# A nanobody against a bacteriocin immunity protein

A lone tryptophan sits in a helical stretch of the target, a bacteriocin immunity protein from Lactobacillaceae, with a phenylalanine and a methionine close by in sequence. The binder is a nanobody of 123 residues. All structures and binding effects described here are computed, and none is measured.

Target: MTKMEPSETLMQAIHTASQDEKVRSNSELMAILVKSAKQLKSTNNYHQVAADLNKSLQFWGMGHTDGPAAIDTLYQATINDTHGRAYQKLPTGLN

Starting nanobody: QVKLEESGGGSVQAGGSLRLSCAASGHISDNVIMGWFRQVPGKEREGVARIKRRNGLIWYADSVRDRFTISQDNAKNTVYLQMNSLKLEDTAIYYCTLTKLNGIFSRLAGYVWGQGTQVTVSS

A model of the two together, with the target as the first chain:
Amino acid sequence: MTKMEPSETLMQAIHTASQDEKVRSNSELMAILVKSAKQLKSTNNYHQVAADLNKSLQFWGMGHTDGPAAIDTLYQATINDTHGRAYQKLPTGLN
Amino acid sequence: QVKLEESGGGSVQAGGSLRLSCAASGHISDNVIMGWFRQVPGKEREGVARIKRRNGLIWYADSVRDRFTISQDNAKNTVYLQMNSLKLEDTAIYYCTLTKLNGIFSRLAGYVWGQGTQVTVSS
Repeated sequence: MTKMEPSETLMQAIHTASQDEKVRSNSELMAILVKSAKQLKSTNNYHQVAADLNKSLQFWGMGHTDGPAAIDTLYQATINDTHGRAYQKLPTGLN
Repeated sequence: QVKLEESGGGSVQAGGSLRLSCAASGHISDNVIMGWFRQVPGKEREGVARIKRRNGLIWYADSVRDRFTISQDNAKNTVYLQMNSLKLEDTAIYYCTLTKLNGIFSRLAGYVWGQGTQVTVSS
């Protein structure tokens, strides 16, 4: 039978990003990752966790003119692990 | 080739307000961020407020949060910075900026900068 483990894929992406030296040394980024990992363990709604993480990463990126490439990779995982556009939420709100 | 035209700077007493405008000439894609940096002479430029054209996501520096408001009028390719409750430390040259996103970061490559407008806050 097909093994479909989207929450495990997202968790692996979070762990991979957290192993990056520049990410580990950045307390704001680590706080974002830890929060998302906790949420993923506490809920089976991985779409919501991916959407919240996506928003947090975009916001962090808006405030920084440079940052770890590992965070760009994680950002892409928050989009791609939803099996295409049908799982994407409406654009995040303005604020 | 995009050009940025800034307006609205000037002098104001502490506690006062100013509104900056920045119009982009030429075609701009919706995958850009517009906003302002500021620079006090002898110090590094710092980001003030930024807005992503495509979805309106906004960022503010902590020092201006709740006092400054950025907004956009995409039909006019213009962003506005409403600056309220101005403080002496807000005195700086304010530069309008436009950049294309590269990933999620507003990286320095490809920044277009305005000529700058002086904001002076006095007691």

Residues are numbered sequentially along each chain, without an antibody numbering scheme. Each round makes one or more swaps in the reference, the best design so far. The starting nanobody has no reliably modelled position on the target.

## Round 1: N55Q + L108T

The binder's Asn55 lies in CDR2 and Leu108 in CDR3, neither with a known partner. Relative to the reference, the pair is likely neutral for binding. Lengthening the amide and making the leucine smaller and more polar leave the placement unresolved.

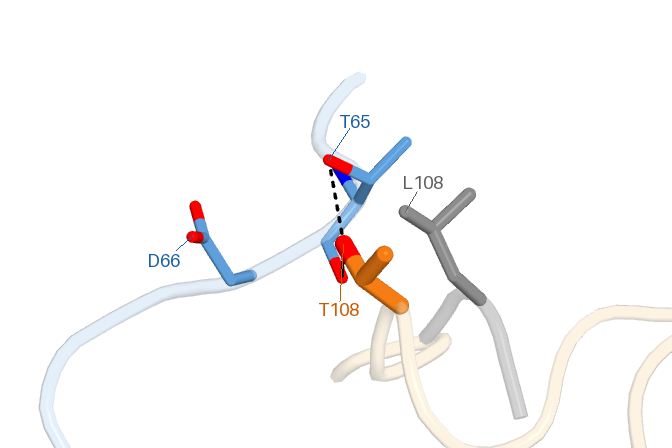
L108T near target Thr65 and Asp66, with the old side chain gray, the new one orange and target residues blue. Only one of the repeated predictions is pictured each time, with dashes for its possible hydrogen bonds; the discussion ignores those that don't recur across predictions.

## Round 2: I51L

Ile51, in the binder's CDR2, has no assignable contact. With its isomer leucine, the nanobody is predicted to bind much like the reference. Moving a methyl branch changes little chemically, and no clear pose emerges.

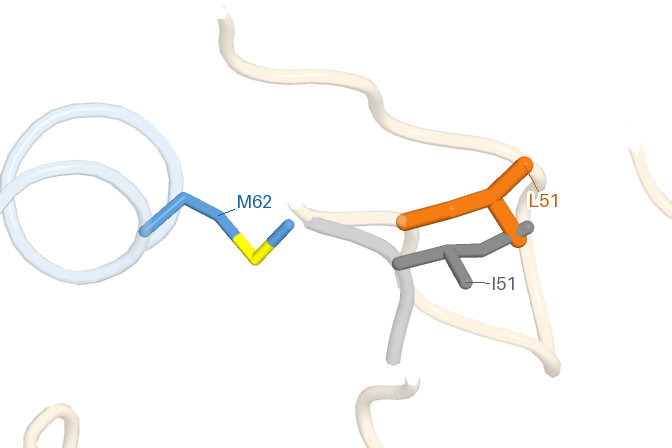
I51L near target Met62.

## Round 3: I33Y

The binder's Ile33, in CDR1, also lacks a defined partner. Once it becomes tyrosine, the nanobody is expected to bind about as before. The ring rests against target Met62, a reasonable pairing of aromatic and sulfur-bearing groups, but brings no evident gain.

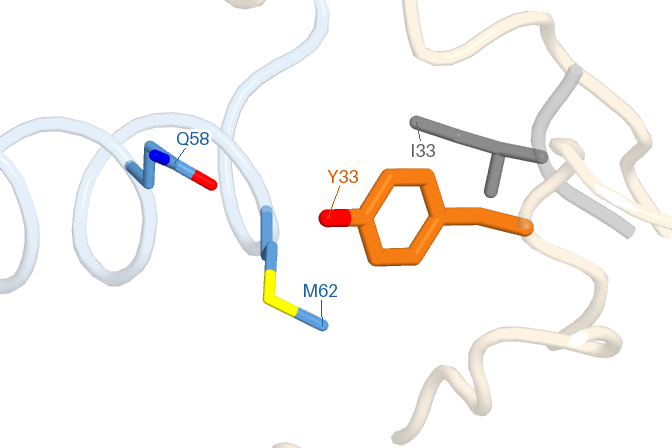
I33Y with target Gln58 and Met62.

## Round 4: I33D

The same unplaced isoleucine becomes aspartate. Predicted binding trails that of the reference, and the pose is uncertain. Since isoleucine and tyrosine fare alike, this position may prefer nonpolar bulk to a small charged group.

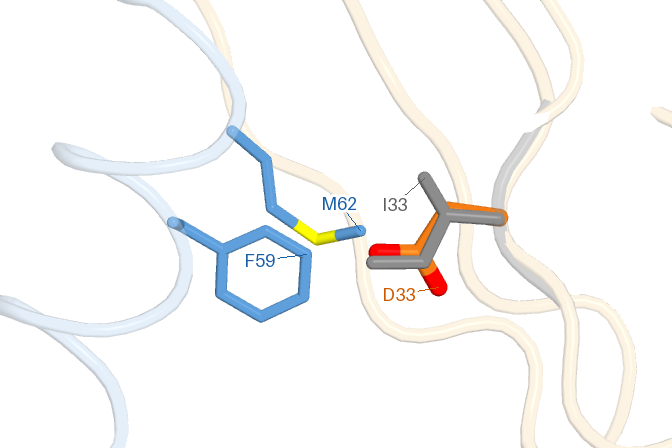
I33D with target Phe59 and Met62, the old binder overlaid on the new pose.

## Round 5: G56E

Gly56, in the binder's CDR2, has no established contact. Glutamate here is likely neutral for binding. The added charge does not settle the nanobody onto any site.

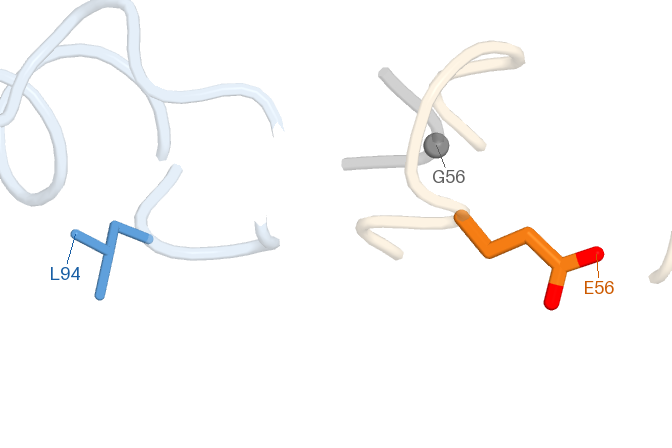
G56E near target Leu94.

## Round 6: K52D + L57P

Both swaps fall in CDR2, at binder residues with no known partners yet. The variant is predicted to bind more loosely than the reference. Its placement remains unclear, and either the charge reversal or proline's constraint on the backbone could be responsible.

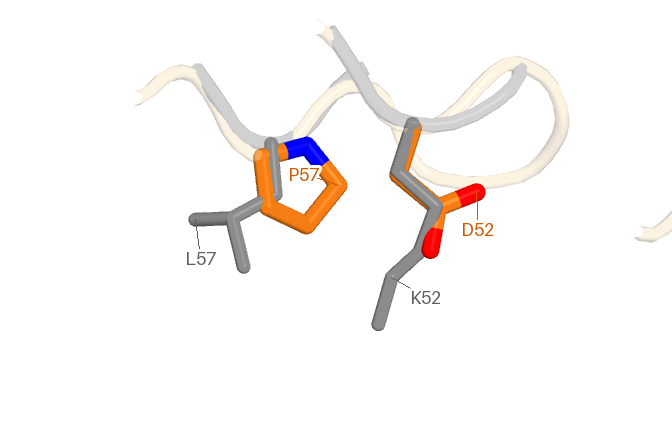
K52D + L57P, the old binder overlaid on the new pose, with no target residue close enough to draw.

## Round 7: G56F

The binder's Gly56, still without a partner, now becomes phenylalanine. With the ring in place, modelled binding stays about the same. Aromatic bulk resolves the pose no better than charge does.

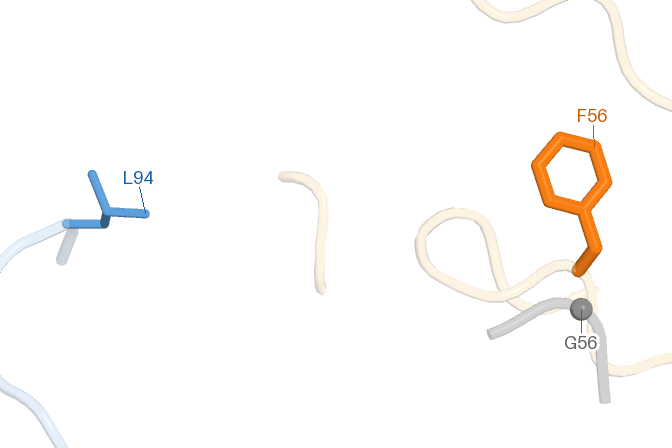
G56F near target Leu94.

## Round 8: Y111W

Tyr111, late in the binder's CDR3, has no dependable contact. Predicted binding with tryptophan resembles that of the reference. The larger ring finds no reliable hold.

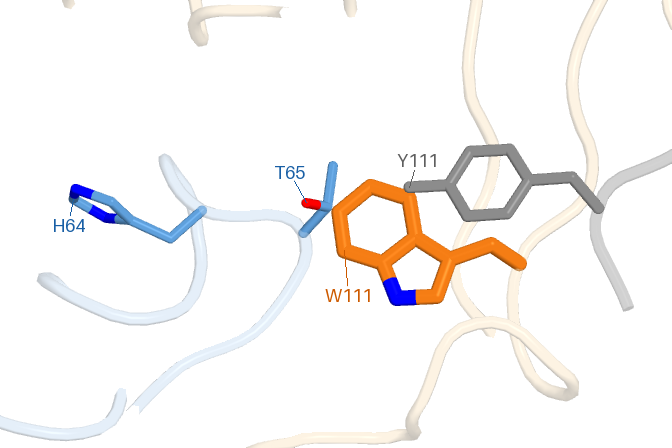
Y111W near target His64 and Thr65.

## Round 9: K100H + L101E

These neighbours in the binder's CDR3 have no defined contacts beforehand. Together the swaps are likely to benefit binding greatly, and the variant becomes the reference.

The nanobody now adopts a definite pose. Glu101 lies against target Gln58 and hydrogen bonds through its backbone to target Tyr75, while His100 makes no lasting contact. Glutamate may suit this polar spot better than leucine, or removing the lysine may help the loop settle. Neither swap can be credited alone.

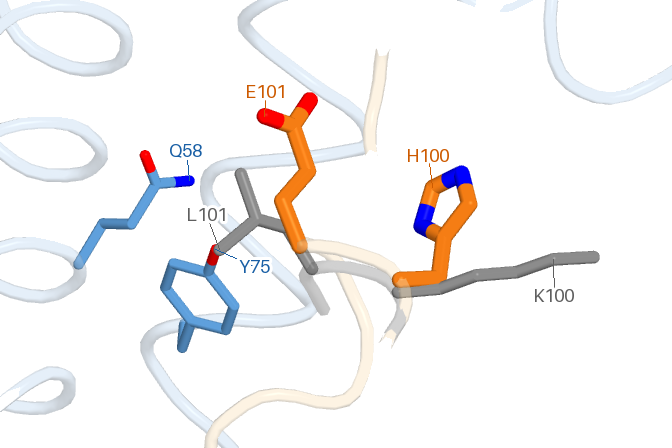
K100H + L101E with target Gln58 and Tyr75, the old binder overlaid on the new pose.

## Round 10: K52F

The binder's Lys52 hydrogen bonds to target Gln58. With phenylalanine there, the nanobody is predicted to bind more tightly, and the swap is carried forward.

The ring packs against Gln58, and the pose shifts. Binder Leu57 now meets target Lys55, Gln58 and Met62. In exchange, binder Asn102, Phe105 and Tyr111 lose touch with target Ile79, Leu57 and Thr65, respectively. Closer nonpolar packing by CDR2 apparently outweighs these losses and the missing hydrogen bond.

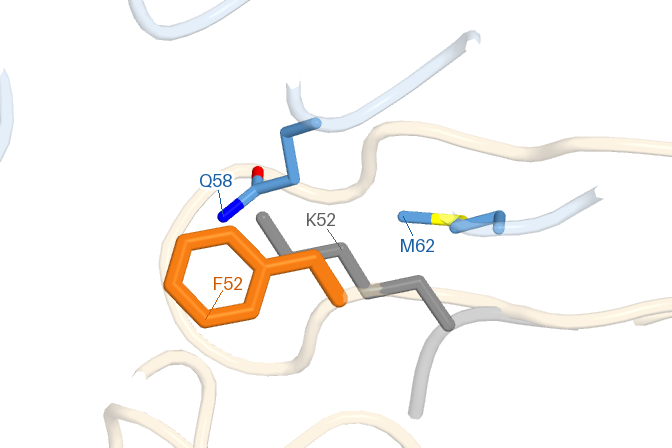
K52F with target Gln58 and Met62.

## Round 11: E101D + G110Y

In the current reference, binder Glu101 hydrogen bonds to target Gln58, bonds through its backbone to Tyr75 and lies against Ile79. Gly110, also in CDR3, has no persistent contact. Once both swaps are made, the nanobody is expected to bind far more loosely.

The defined pose disappears. Aspartate may be too short to reach glutamate's partners, or tyrosine may disrupt a loop shape that needs glycine.

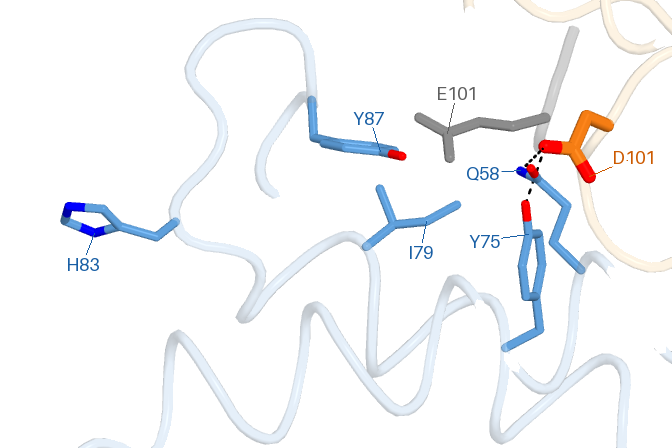
E101D with target Gln58, Tyr75, Ile79, His83 and Tyr87.

## Round 12: N55D

The binder's Asn55 only grazes target Lys55 and Gln58. Predicted binding with aspartate surpasses that of the reference, and this variant takes its place.

Asp55 forms a salt bridge with target Lys55. Because aspartate and asparagine are nearly the same shape, the complementary charge is the probable source of the gain.

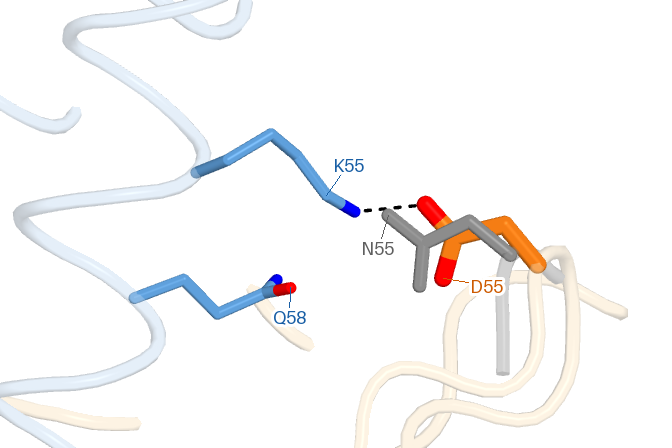
N55D with target Lys55 and Gln58.

## Round 13: G56S

In the established pose, binder Gly56 makes no sustained contact. Serine is likely neutral for binding. It too finds no partner, consistent with the earlier indifference to glutamate and phenylalanine here.

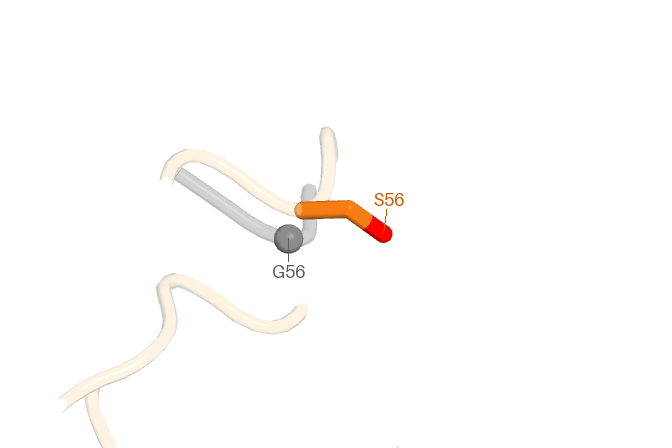
G56S, with no target residue close enough to draw.

## Round 14: S106K

Ser106, in the binder's CDR3, has no regular partner. The lysine variant is predicted to bind much like the reference and is not kept.

Lys106 nevertheless forms a salt bridge with target Asp72. Binder Glu101 also gains a hydrogen bond to target Gln58, binder Arg107 bonds to the backbone of target Asp66, and binder Phe105 meets target Leu57. These contacts do not explain the flat result, though the cost of desolvating and immobilizing a lysine may offset them.

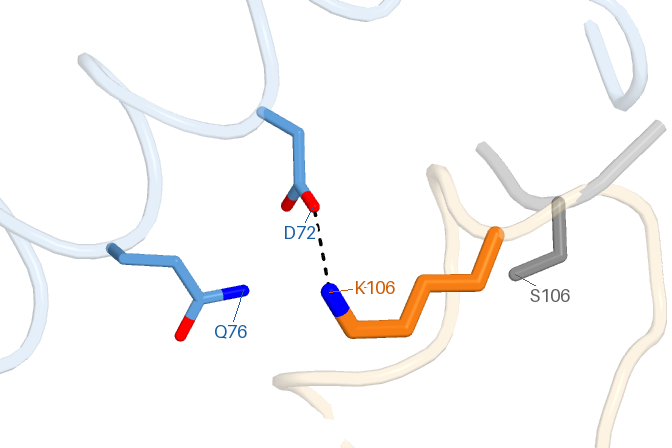
S106K with target Asp72 and Gln76.

## Round 15: D55Y + L108Y

Binder Asp55 holds the salt bridge to target Lys55, and binder Leu108 rests on target Thr65. With tyrosine at both positions, modelled binding is much weaker.

Tyr55 lies against target Lys89 and Leu90 instead, while Tyr108 stays on Thr65. Losing the charge pair plausibly contributes, given round 12, but the added bulk at 108 may also matter.

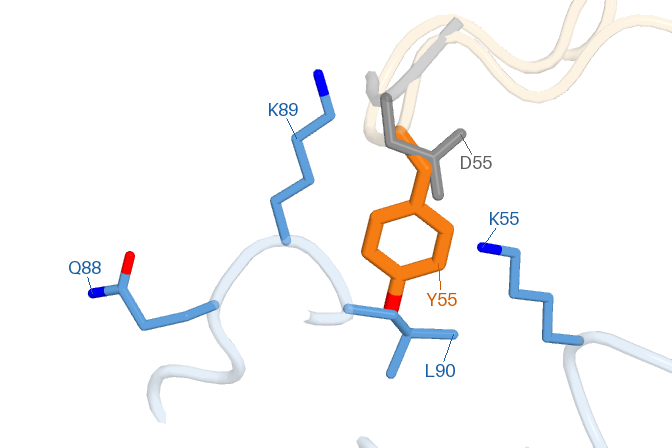
D55Y with target Lys55, Gln88, Lys89 and Leu90.

## Round 16: R54K

Arg54, in the binder's CDR2, has no stable contact with the target. Predicted binding with lysine resembles that of the reference. The swap keeps the positive charge and gains no partner, so there is probably little for it to alter.

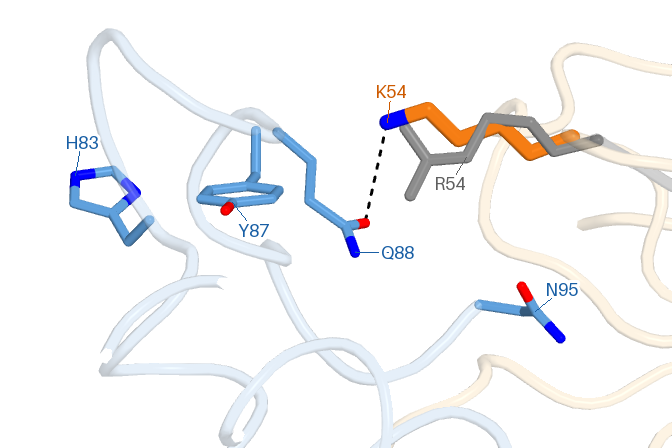
R54K with target His83, Tyr87, Gln88 and Asn95.

## Round 17: L57P + F105L

Binder Leu57 nestles against target Lys55, Gln58, Phe59 and Met62. Binder Phe105, in CDR3, sits among target Trp60, Gly61, Gly67, Ile71, Asp72 and Tyr75. The pair of swaps is likely to be highly detrimental to binding.

No dependable pose remains. Proline may distort CDR2, as it might in round 6, and leucine may underfill the space that the phenyl ring occupies. Their separate effects are unknown.

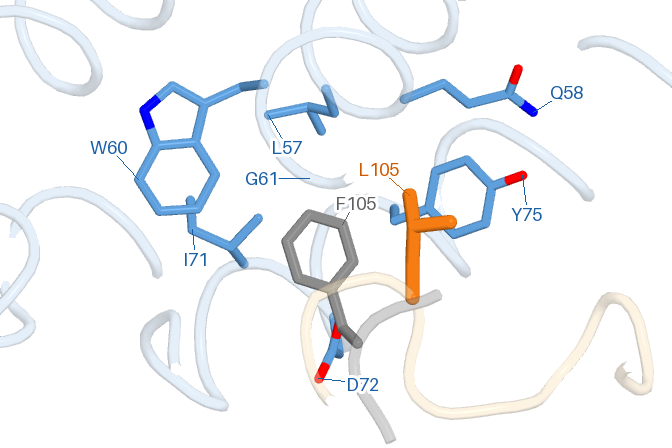
F105L with target Leu57, Gln58, Trp60, Gly61, Ile71, Asp72 and Tyr75.

## What the target favors

The best design overall is the reference from round 12, carrying K52F + N55D + K100H + L101E. It is predicted to bind far better than the starting nanobody, with a confidently modelled interface.

Final nanobody: QVKLEESGGGSVQAGGSLRLSCAASGHISDNVIMGWFRQVPGKEREGVARIFRRDGLIWYADSVRDRFTISQDNAKNTVYLQMNSLKLEDTAIYYCTLTHENGIFSRLAGYVWGQGTQVTVSS

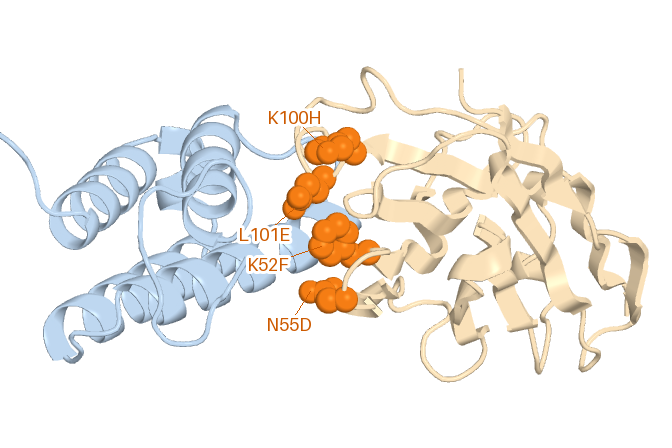
The final complex, with the target pale blue, the binder pale orange and side chains that differ from the start as orange spheres.

The predictions favor nonpolar cover for the target's helical surface around Gln58, Phe59 and Met62, supplied by binder Ile33, Phe52, Leu57, Trp59 and Ile104. Binder Phe105 sets an aromatic ring among target Trp60, Ile71 and Tyr75, while binder Phe37, from the framework, and Leu108 cover target Thr65.

Polar contacts complete the modelled interface. A short acidic side chain at binder position 55 complements target Lys55. Binder Glu101, favored together with His100, engages target Tyr75, Ile79 and, in the final model, His83. Binder Asn102 bonds through its backbone to target Gln76, and binder Arg50 bonds to the backbone of target Met62. Binder Arg107 pairs with target Asp66, despite the like charge of target Lys22 nearby.

The swaps tried at binder positions 54, 56 and 106 offer little, even when one adds a salt bridge. The predictions argue against aspartate at 33. With less certainty, because these swaps come only in pairs, they also discourage aspartate at 52, proline at 57, shorter side chains at 101 and 105, and tyrosine at 55, 108 or 110.